# Side-chain changes in a minibinder against an Aspergillus BYS1 domain protein

The target is a BYS1 domain protein from Aspergillus.

Target sequence: MRFLQTFLVAASIALYSPALAQELSGQGYIQVTSENGVEFLGCLTNSGQWDLSACAAVTARGGGQLVTQQGNYYTLTEALDITVTPDAGDAKYWSSTGYNSFGEPSNLEADGGVEHNGGGGPYWYAAAEPTEGAPVTLSAEESDGAQRVVLVWKSYY

Starting binder: NARLDMEVFDAIVNFQFLKEGGIGIDIERLRERIRELLERLEKEGDEKSRKAYAQLKAILEEAERRQ

The two are predicted to dock like this:
């Protein structure tokens, strides 16, 4: 009985869970870091752009929808650029694929990552780094010479 | 020290959220963390650390006035 139930559960999980993703929870913000997670590079804004300092306060809701304090959800455009929508029905579901060296949920991906239609991450790309007062867009689509970054969930104190 | 730089930034961001009416930030825990960071920054001795120290010191004083 126990072995048969375990076998069926394991088979079901394997069919519908090709990668282990961890659900985000609580309140925080999203840091942008170097690929290895060591270098802090900035954060996501209320518009979903990478900025040096203008970070959005974010709440993680059921299933991994991320809503800013302004009431907008992080999502992807058809071009797989990070953006926001006021419609929860258009939100992506965000999850971490691991933890950084500080124990924080890292390498965030949308809708199961680039291997899924309409998904993105765990690597994100920008044509250039932001400068003071000039945020940049992050995309799941790698372009030649793009800056590769990862996203980290930072909980409130 | 990349970790210290990140932790200083994190404290600054949390204080900004608190000032913007952020819900769920533990101000006592944030003040304690800032005091710990100030001690670590004193030991570094470089110009970046002195600038971060001044910034966090000002934040701590403002946070204490808001009690």
């Amino acid at each position: 009985m126990r072995f048969l139930q375990t076998f069926l559960v394991a088979a079901s999980i394997a069919l519908y869970s090709p990668a282990l993703a961890q659900e985000l929870s609580g309140q925080g913000y999203i840091q942008v870091t170097s690929e290895n997670g060591v270098e802090f590079l900035g954060c996501l804004t209320n518009s979903g752009q990478w900025d040096l300092s203008a970070c959005a306060a974010v709440t993680a809701r059921g299933g991994g929808q991320l809503v800013t304090q302004q009431g907008n959800y992080y999502t992807l455009t058809e071009a797989l650029d990070i953006t926001v929508t006021p419609d929860a029905g258009d939100a992506k579901y965000w999850s971490s694929t691991g933890y950084n060296s500080f124990g924080e949920p890292s390498n965030l991906e949308a809708d199961g990552g680039v291997e899924h239609n309409g998904g993105g991450g765990p690597y994100w790309y920008a044509a250039a780094e932001p400068t003071e007062g000039a945020p940049v867009t992050l995309s799941a689509e790698e372009s030649d010479g793009a800056q590769r970054v990862v996203l980290v969930w930072k909980s409130y104190y | 020290n990349a970790r210290l730089d990140m932790e200083v930034f994190d404290a600054i961001v949390n204080f900004q959220f608190l000032k913007e009416g952020g819900i769920g930030i533990d101000i006592e825990r944030l003040r304690e963390r800032i005091r710990e960071l100030l001690e670590r920054l004193e030991k570094e001795g470089d110009e970046k650390s002195r600038k971060a120290y001044a910034q966090l010191k000002a934040i701590l004083e403002e946070a204490e006035r808001r009690q």

The binding outcomes below are calculated from predicted structures, and neither has been measured.

## R3D + F9L + F17Y

The starting binder is the reference until a design improves on it. Its R3 rests on target F102, F9 on target F40, S53 and C55, and F17 on target Y29, C55, A56, A57 and Y156.

With these changes, the binder is predicted to underperform the reference by far. D3 still meets F102, but L9 keeps only F40. Y17 hydrogen-bonds to target Q27 while leaving Y29, C55 and A56. Reduced nonpolar packing is a likely cause.

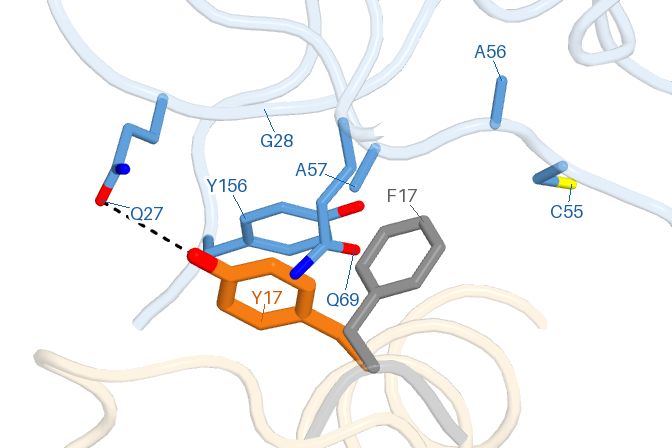
F17Y near target Q27, A57 and Y156, with the old side chain gray, the new one orange and target residues blue. In every panel, a dashed line is a polar contact in that particular model; the text counts only contacts that most of the models share.

## R3W + V13L + F17L

Binder R3 contacts target F102, while V13 and F17 share target Y29 and C55.

The predicted advantage goes heavily to the reference. W3 and L13 retain their partners, but L17 reaches only target Y156, suggesting that leucine cannot replace the ring's broad surface.

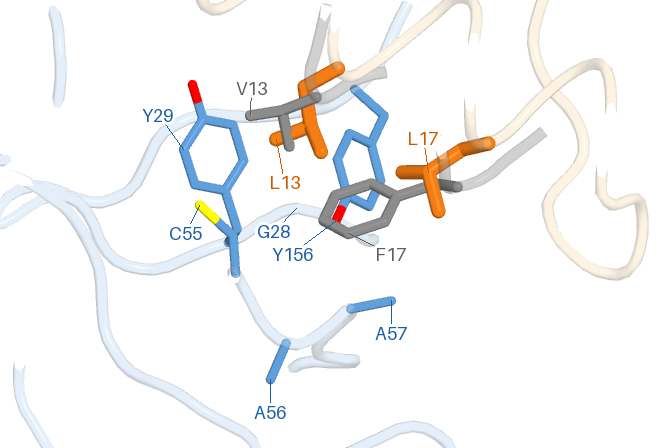
F17L and V13L beside target Y29, C55 and Y156.

## A2F + F17K + I23L

Binder A2 touches target V38, F17 covers the patch around target C55, and the backbone of I23 hydrogen-bonds to target Q27.

This variant is expected to lose much of its affinity. It has no reliable modelled placement, although a charge on that largely nonpolar patch is a plausible liability.

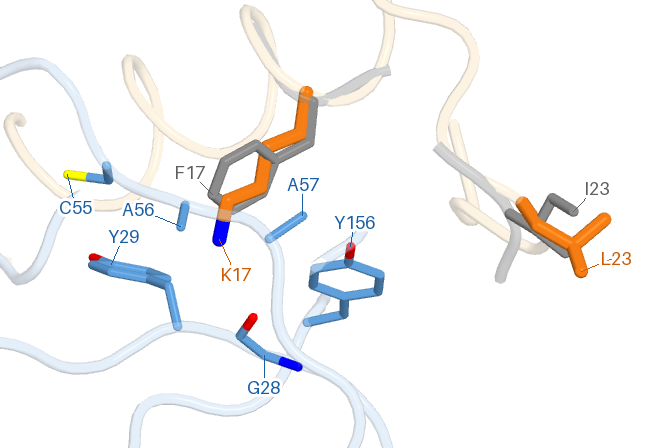
F17K and I23L overlaid on the reference pose, near target Y29, C55 and Y156.

## R3F + Q16V + E20T

Binder R3 lies against target F102, while Q16 and E20 only graze target S53 and Q69, respectively.

The changed binder falls far below the reference in the prediction. Its position on the target is uncertain, and the few original contacts do not explain the loss.

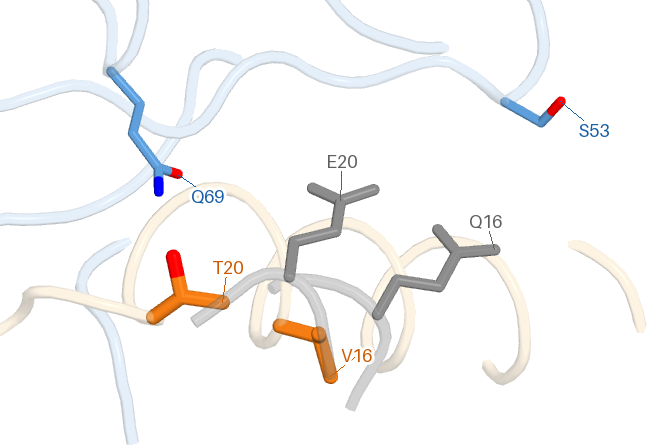
E20T and Q16V on the reference pose, with target S53 and Q69.

## A11W + G24L + I25R

Binder A11 brushes target Y157, G24 lightly touches target Q27, Y156 and Y157, and I25 packs against Y156.

The computed comparison strongly favors the reference, and the variant cannot be placed with confidence. Added bulk or lost glycine flexibility may disturb the binder's loop.

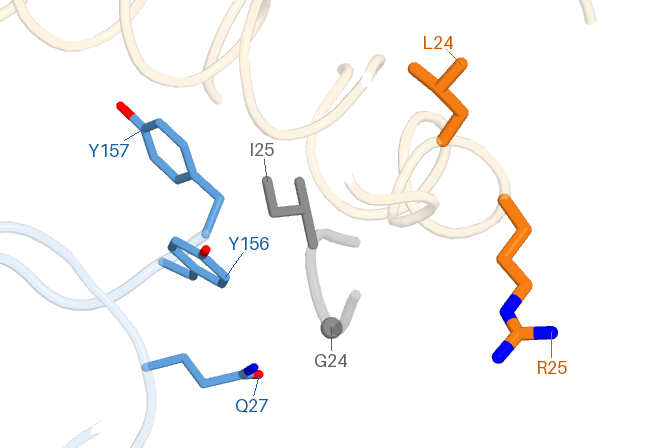
I25R and G24L on the reference pose, near target Q27, Y156 and Y157.

## F17Q + D26K + R33K

Binder F17 spans the patch around target C55. D26 forms a backbone-to-backbone hydrogen bond with target Y157, which R33 both packs against and hydrogen-bonds to.

The variant is predicted to lose affinity. Q17 hydrogen-bonds to target Y156 and the C55 backbone but leaves Y29 and A56, and both lysines lack the earlier bonds to Y157. The polar gains probably do not repay the lost ring packing.

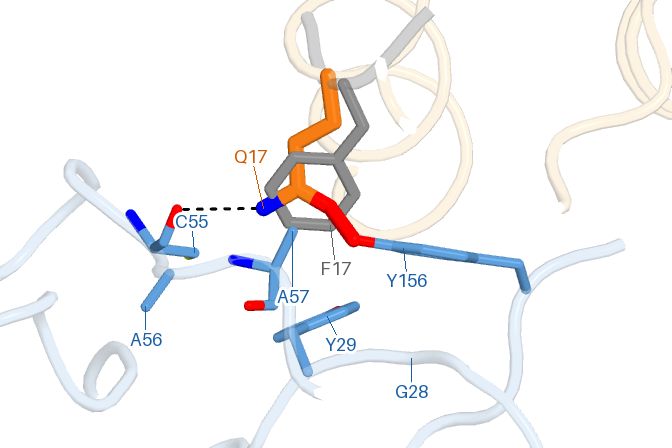
F17Q among target Y29, C55, A57 and Y156.

## M6R + N14E

Binder M6 packs against target F40 and F102. N14 rests on target Y157 and hydrogen-bonds to its backbone.

With both changes, the modelled binder underperforms the reference. R6 keeps its packing and adds hydrogen bonds to target Q31 and G37 and a salt bridge to target E104. However, E14 shifts to target Y156, and binder D26, L30 and R33 lose contacts with Y157. Glutamate lacks the amide's hydrogen-bond donor and may be repelled by this C-terminal residue's carboxylate.

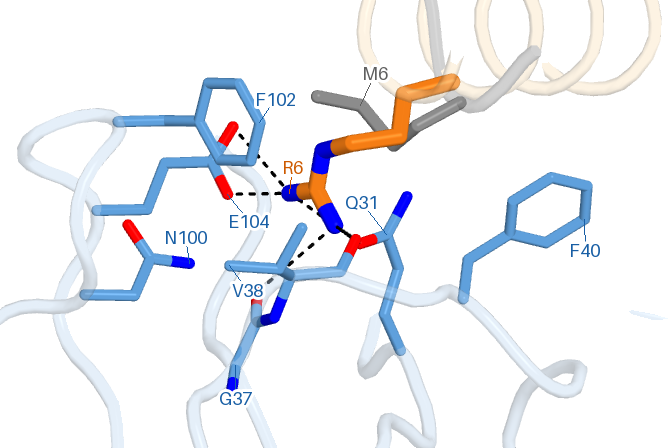
M6R with target Q31, F40, F102 and E104.

## F9L + A11L + F17W

Binder F9 and F17 both reach target C55, and A11 just meets target Y157.

The reference holds a large predicted advantage. L11 packs on Y157, but L9 retains only target F40, and W17 lies against target A57, Q69 and Y156. Both leave C55, so a larger ring does not appear to ensure better coverage.

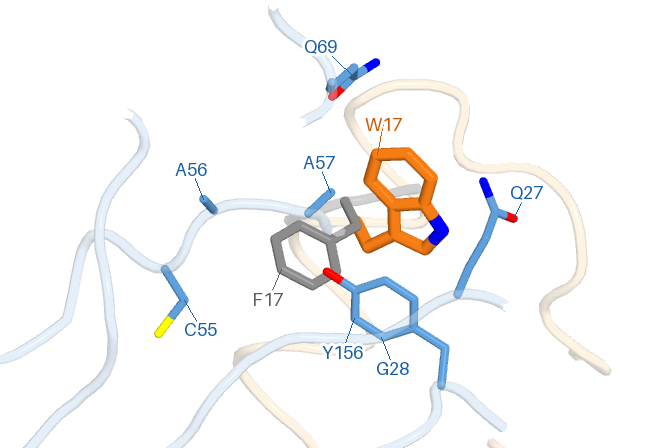
F17W near target A57, Q69 and Y156.

## R3M + D26E

Binder R3 contacts target F102, and the D26 backbone bonds to target Y157.

The variant's computed affinity drops. M3 stays on F102, while E26 loses the bond and hardly reaches Y157. These small differences do not identify a cause.

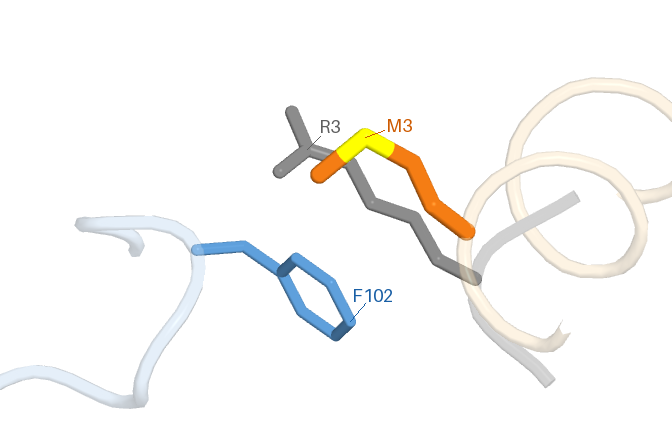
R3M beside target F102.

## Q16K + R33K

Binder Q16 skims target S53, while R33 packs against and hydrogen-bonds to target Y157.

With these changes, the binder is predicted to outperform the reference, and both are carried forward. K16 has no persistent target contact, and K33 keeps only the packing. The contacts do not explain the gain, but the arginine's hydrogen bond appears dispensable.

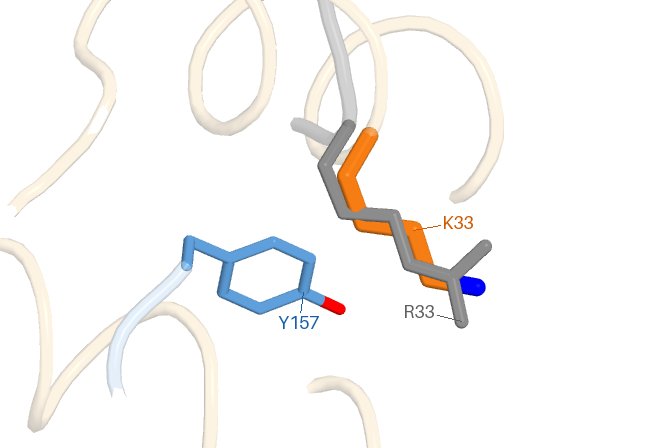
R33K beside target Y157.

## M6S + I25K + L30M

Binder M6 rests on target F40 and F102, I25 on target Y156, and L30 on target Y157.

The prediction favors the new reference by a wide margin. S6 trades its packing for one hydrogen bond to target K154. M30 holds Y157, but K25 loses Y156. Uncovering aromatic surface at two sites probably contributes.

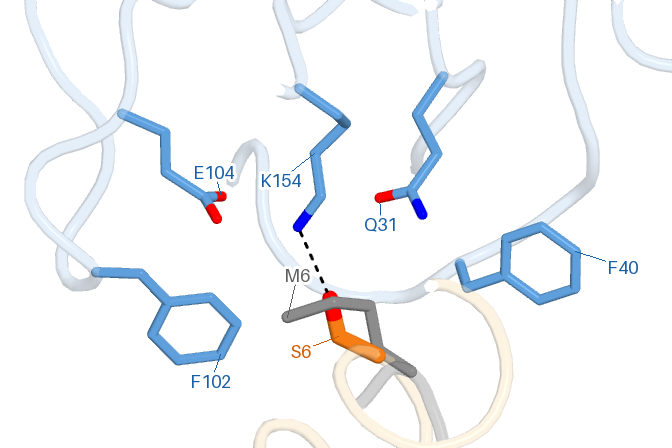
M6S near target F40, F102 and K154.

## R3Y + F9L + I25M

Binder R3 touches target F102, F9 covers target F40, S53 and C55, and I25 meets target Y156.

A large loss of affinity is expected for this variant. Y3 adds target S101 and M25 keeps Y156, but L9 again holds only F40. The repeated loss of reach suggests that position 9 needs a ring, although F9L is never tested alone.

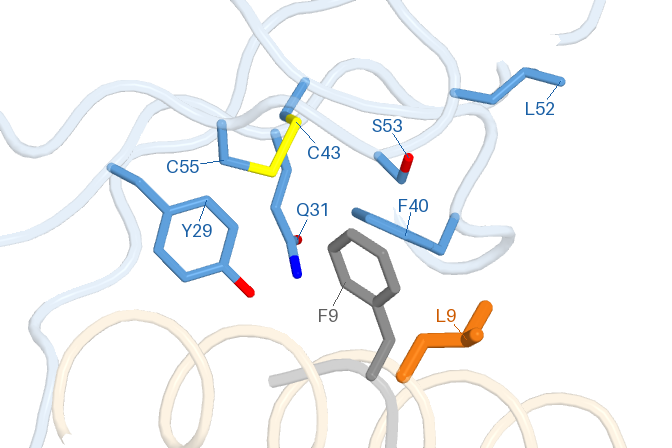
F9L with target F40, S53 and C55.

## D10W + R29Y

Binder D10 hydrogen-bonds to target Y29 and forms a salt bridge with target K154, packing against both. Binder R29 lies on target Y157.

So changed, the binder is predicted to trail the reference badly. No dependable pose emerges, but tryptophan is likely too bulky for the aspartate's polar niche.

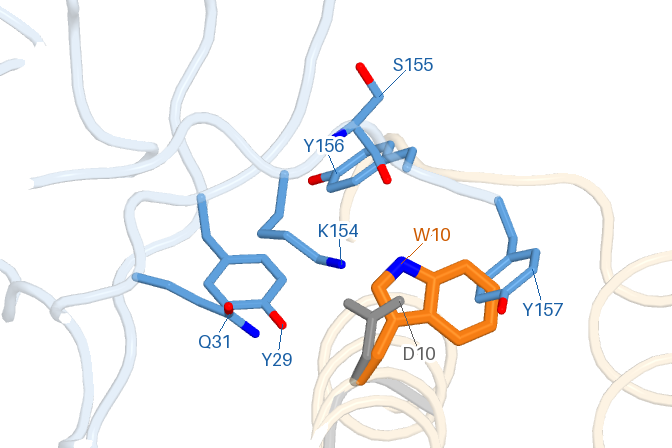
D10W on the reference pose, among target Y29, K154 and Y157.

## M6F + E20K + K33F

Binder M6 contacts target F40 and F102, E20 grazes target Q69, and K33 packs on target Y157.

The computed advantage lies overwhelmingly with the reference. The variant's binding mode is unresolved, so crowding by either new ring is only a possibility.

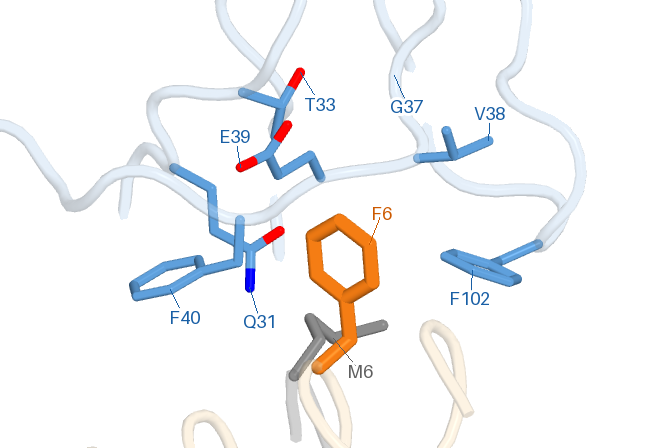
M6F near target Q31, F40 and F102.

## F9Y + F17Q + K33R

Binder F9 and F17 flank target C55, and K33 rests on target Y157.

This variant is predicted to bind more weakly. Y9 packs on target Y29, F40 and G42 and hydrogen-bonds to the target L52 backbone. Q17 bonds to target Q69 and packs only on target Y156, while R33 stays on Y157. Both former contacts with C55 disappear, which may outweigh the new bonds.

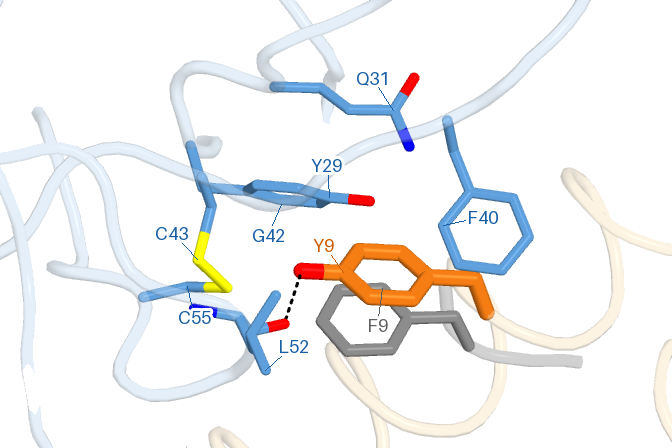
F9Y with target Y29, F40, G42 and L52.

## F17M + A52L

Binder F17 touches target Y29, C55, A56, A57 and Y156, whereas A52 in the third helix has no lasting target contact.

With this pair, the modelled binder performs far worse than the reference. M17 keeps every partner except A56, and L52 remains out of contact, but binder D10 loses its Y29 packing and its salt bridge to target K154. A flexible chain may seat the helix less well than a ring, though A52L could also affect the fold.

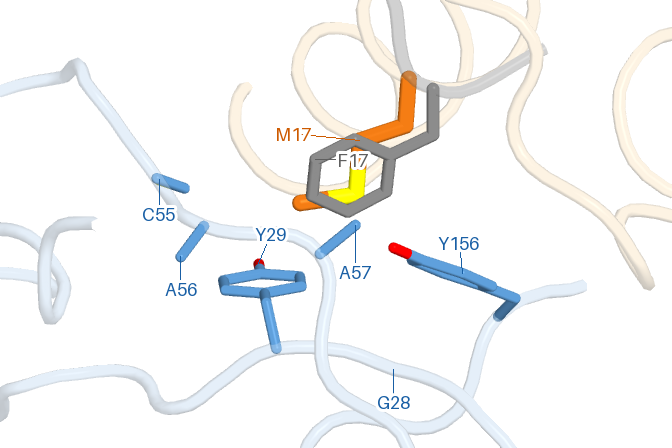
F17M among target Y29, C55, A57 and Y156.

## M6N + N14Q + I25V

Binder M6 packs on target F40 and F102, N14 bonds to the backbone of target Y157, and I25 touches target Y156.

The predicted advantage goes to the variant, which becomes the reference. N6 keeps F102 and hydrogen-bonds to target Q31, K154 and the V38 backbone. Q14 bonds to the backbones of target S155 and Y157 and packs on Y156 and Y157, while V25 retains Y156. The two amides, each able to donate and accept hydrogen bonds, plausibly offset the loss of binder D10's salt bridge.

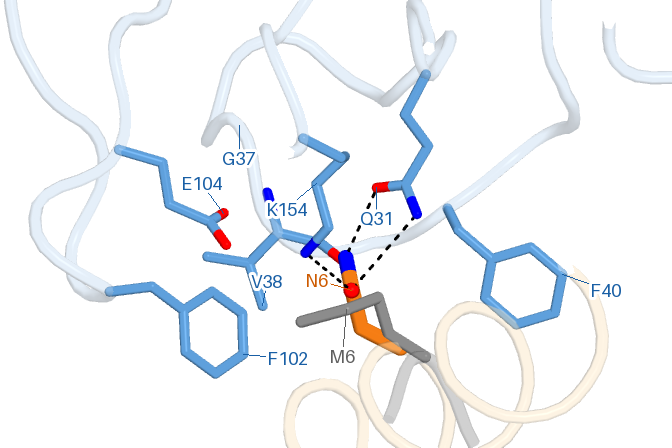
M6N with target Q31, V38, F102 and K154.

## G22I + I23P + D26K

In the reference, loop residues G22 and I23 make no consistent target contact, and the D26 backbone bonds to target Y157.

The variant is expected to gain affinity, and all three changes are kept. I22 packs on target A57 and Q69, and the P23 backbone hydrogen-bonds to target Q27. K26 gives up the bond to Y157, while binder A11 gains one. New packing and a stiffer loop may account for the gain.

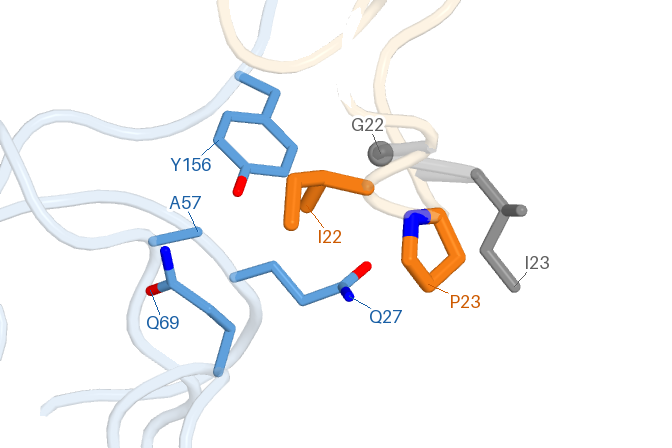
G22I and I23P near target Q27, A57 and Q69.

## The final design and what the predictions favor

The best design carries M6N + N14Q + Q16K + G22I + I23P + I25V + D26K + R33K. It is predicted to bind far better than the starting binder, with a confidently modelled interface.

Final binder: NARLDNEVFDAIVQFKFLKEGIPGVKIERLREKIRELLERLEKEGDEKSRKAYAQLKAILEEAERRQ

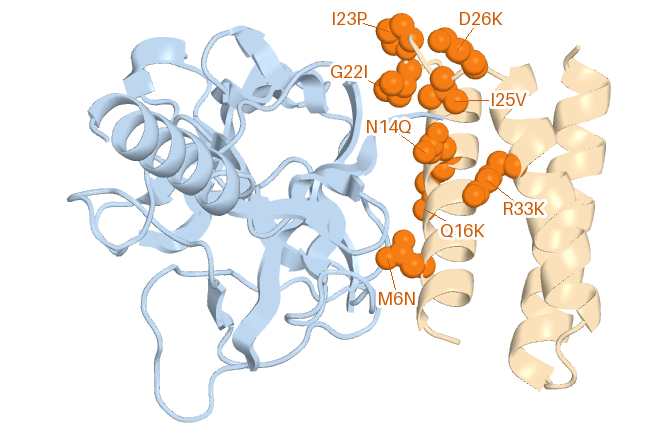
The final complex, with the target pale blue, the binder pale orange and side chains that differ from the start as orange spheres.

Because changes always come in groups, preferences at single positions are inferences. The predictions favor a nonpolar core on the first helix, with binder F9, V13 and F17 covering target F40, Y29, C55 and their neighbors. Every design that replaces either phenylalanine is predicted to bind worse, even with another aromatic residue.

Around this core, the models favor compact polar side chains: binder N6 toward target Q31, V38 and K154, D10 toward target Y29 and Y157, and Q14 toward the target's C-terminal backbone. In the binder's loop they favor branched nonpolar residues at 22 and 25, against target A57 and Y156, with proline at 23. Binder R29, L30 and K33 complete the packing on target Y157.

The predictions argue against replacing binder R3, adding rings at 6 or 10, placing an acid at 14 or a positive charge at 25, and trading the packing around target C55 for extra hydrogen bonds.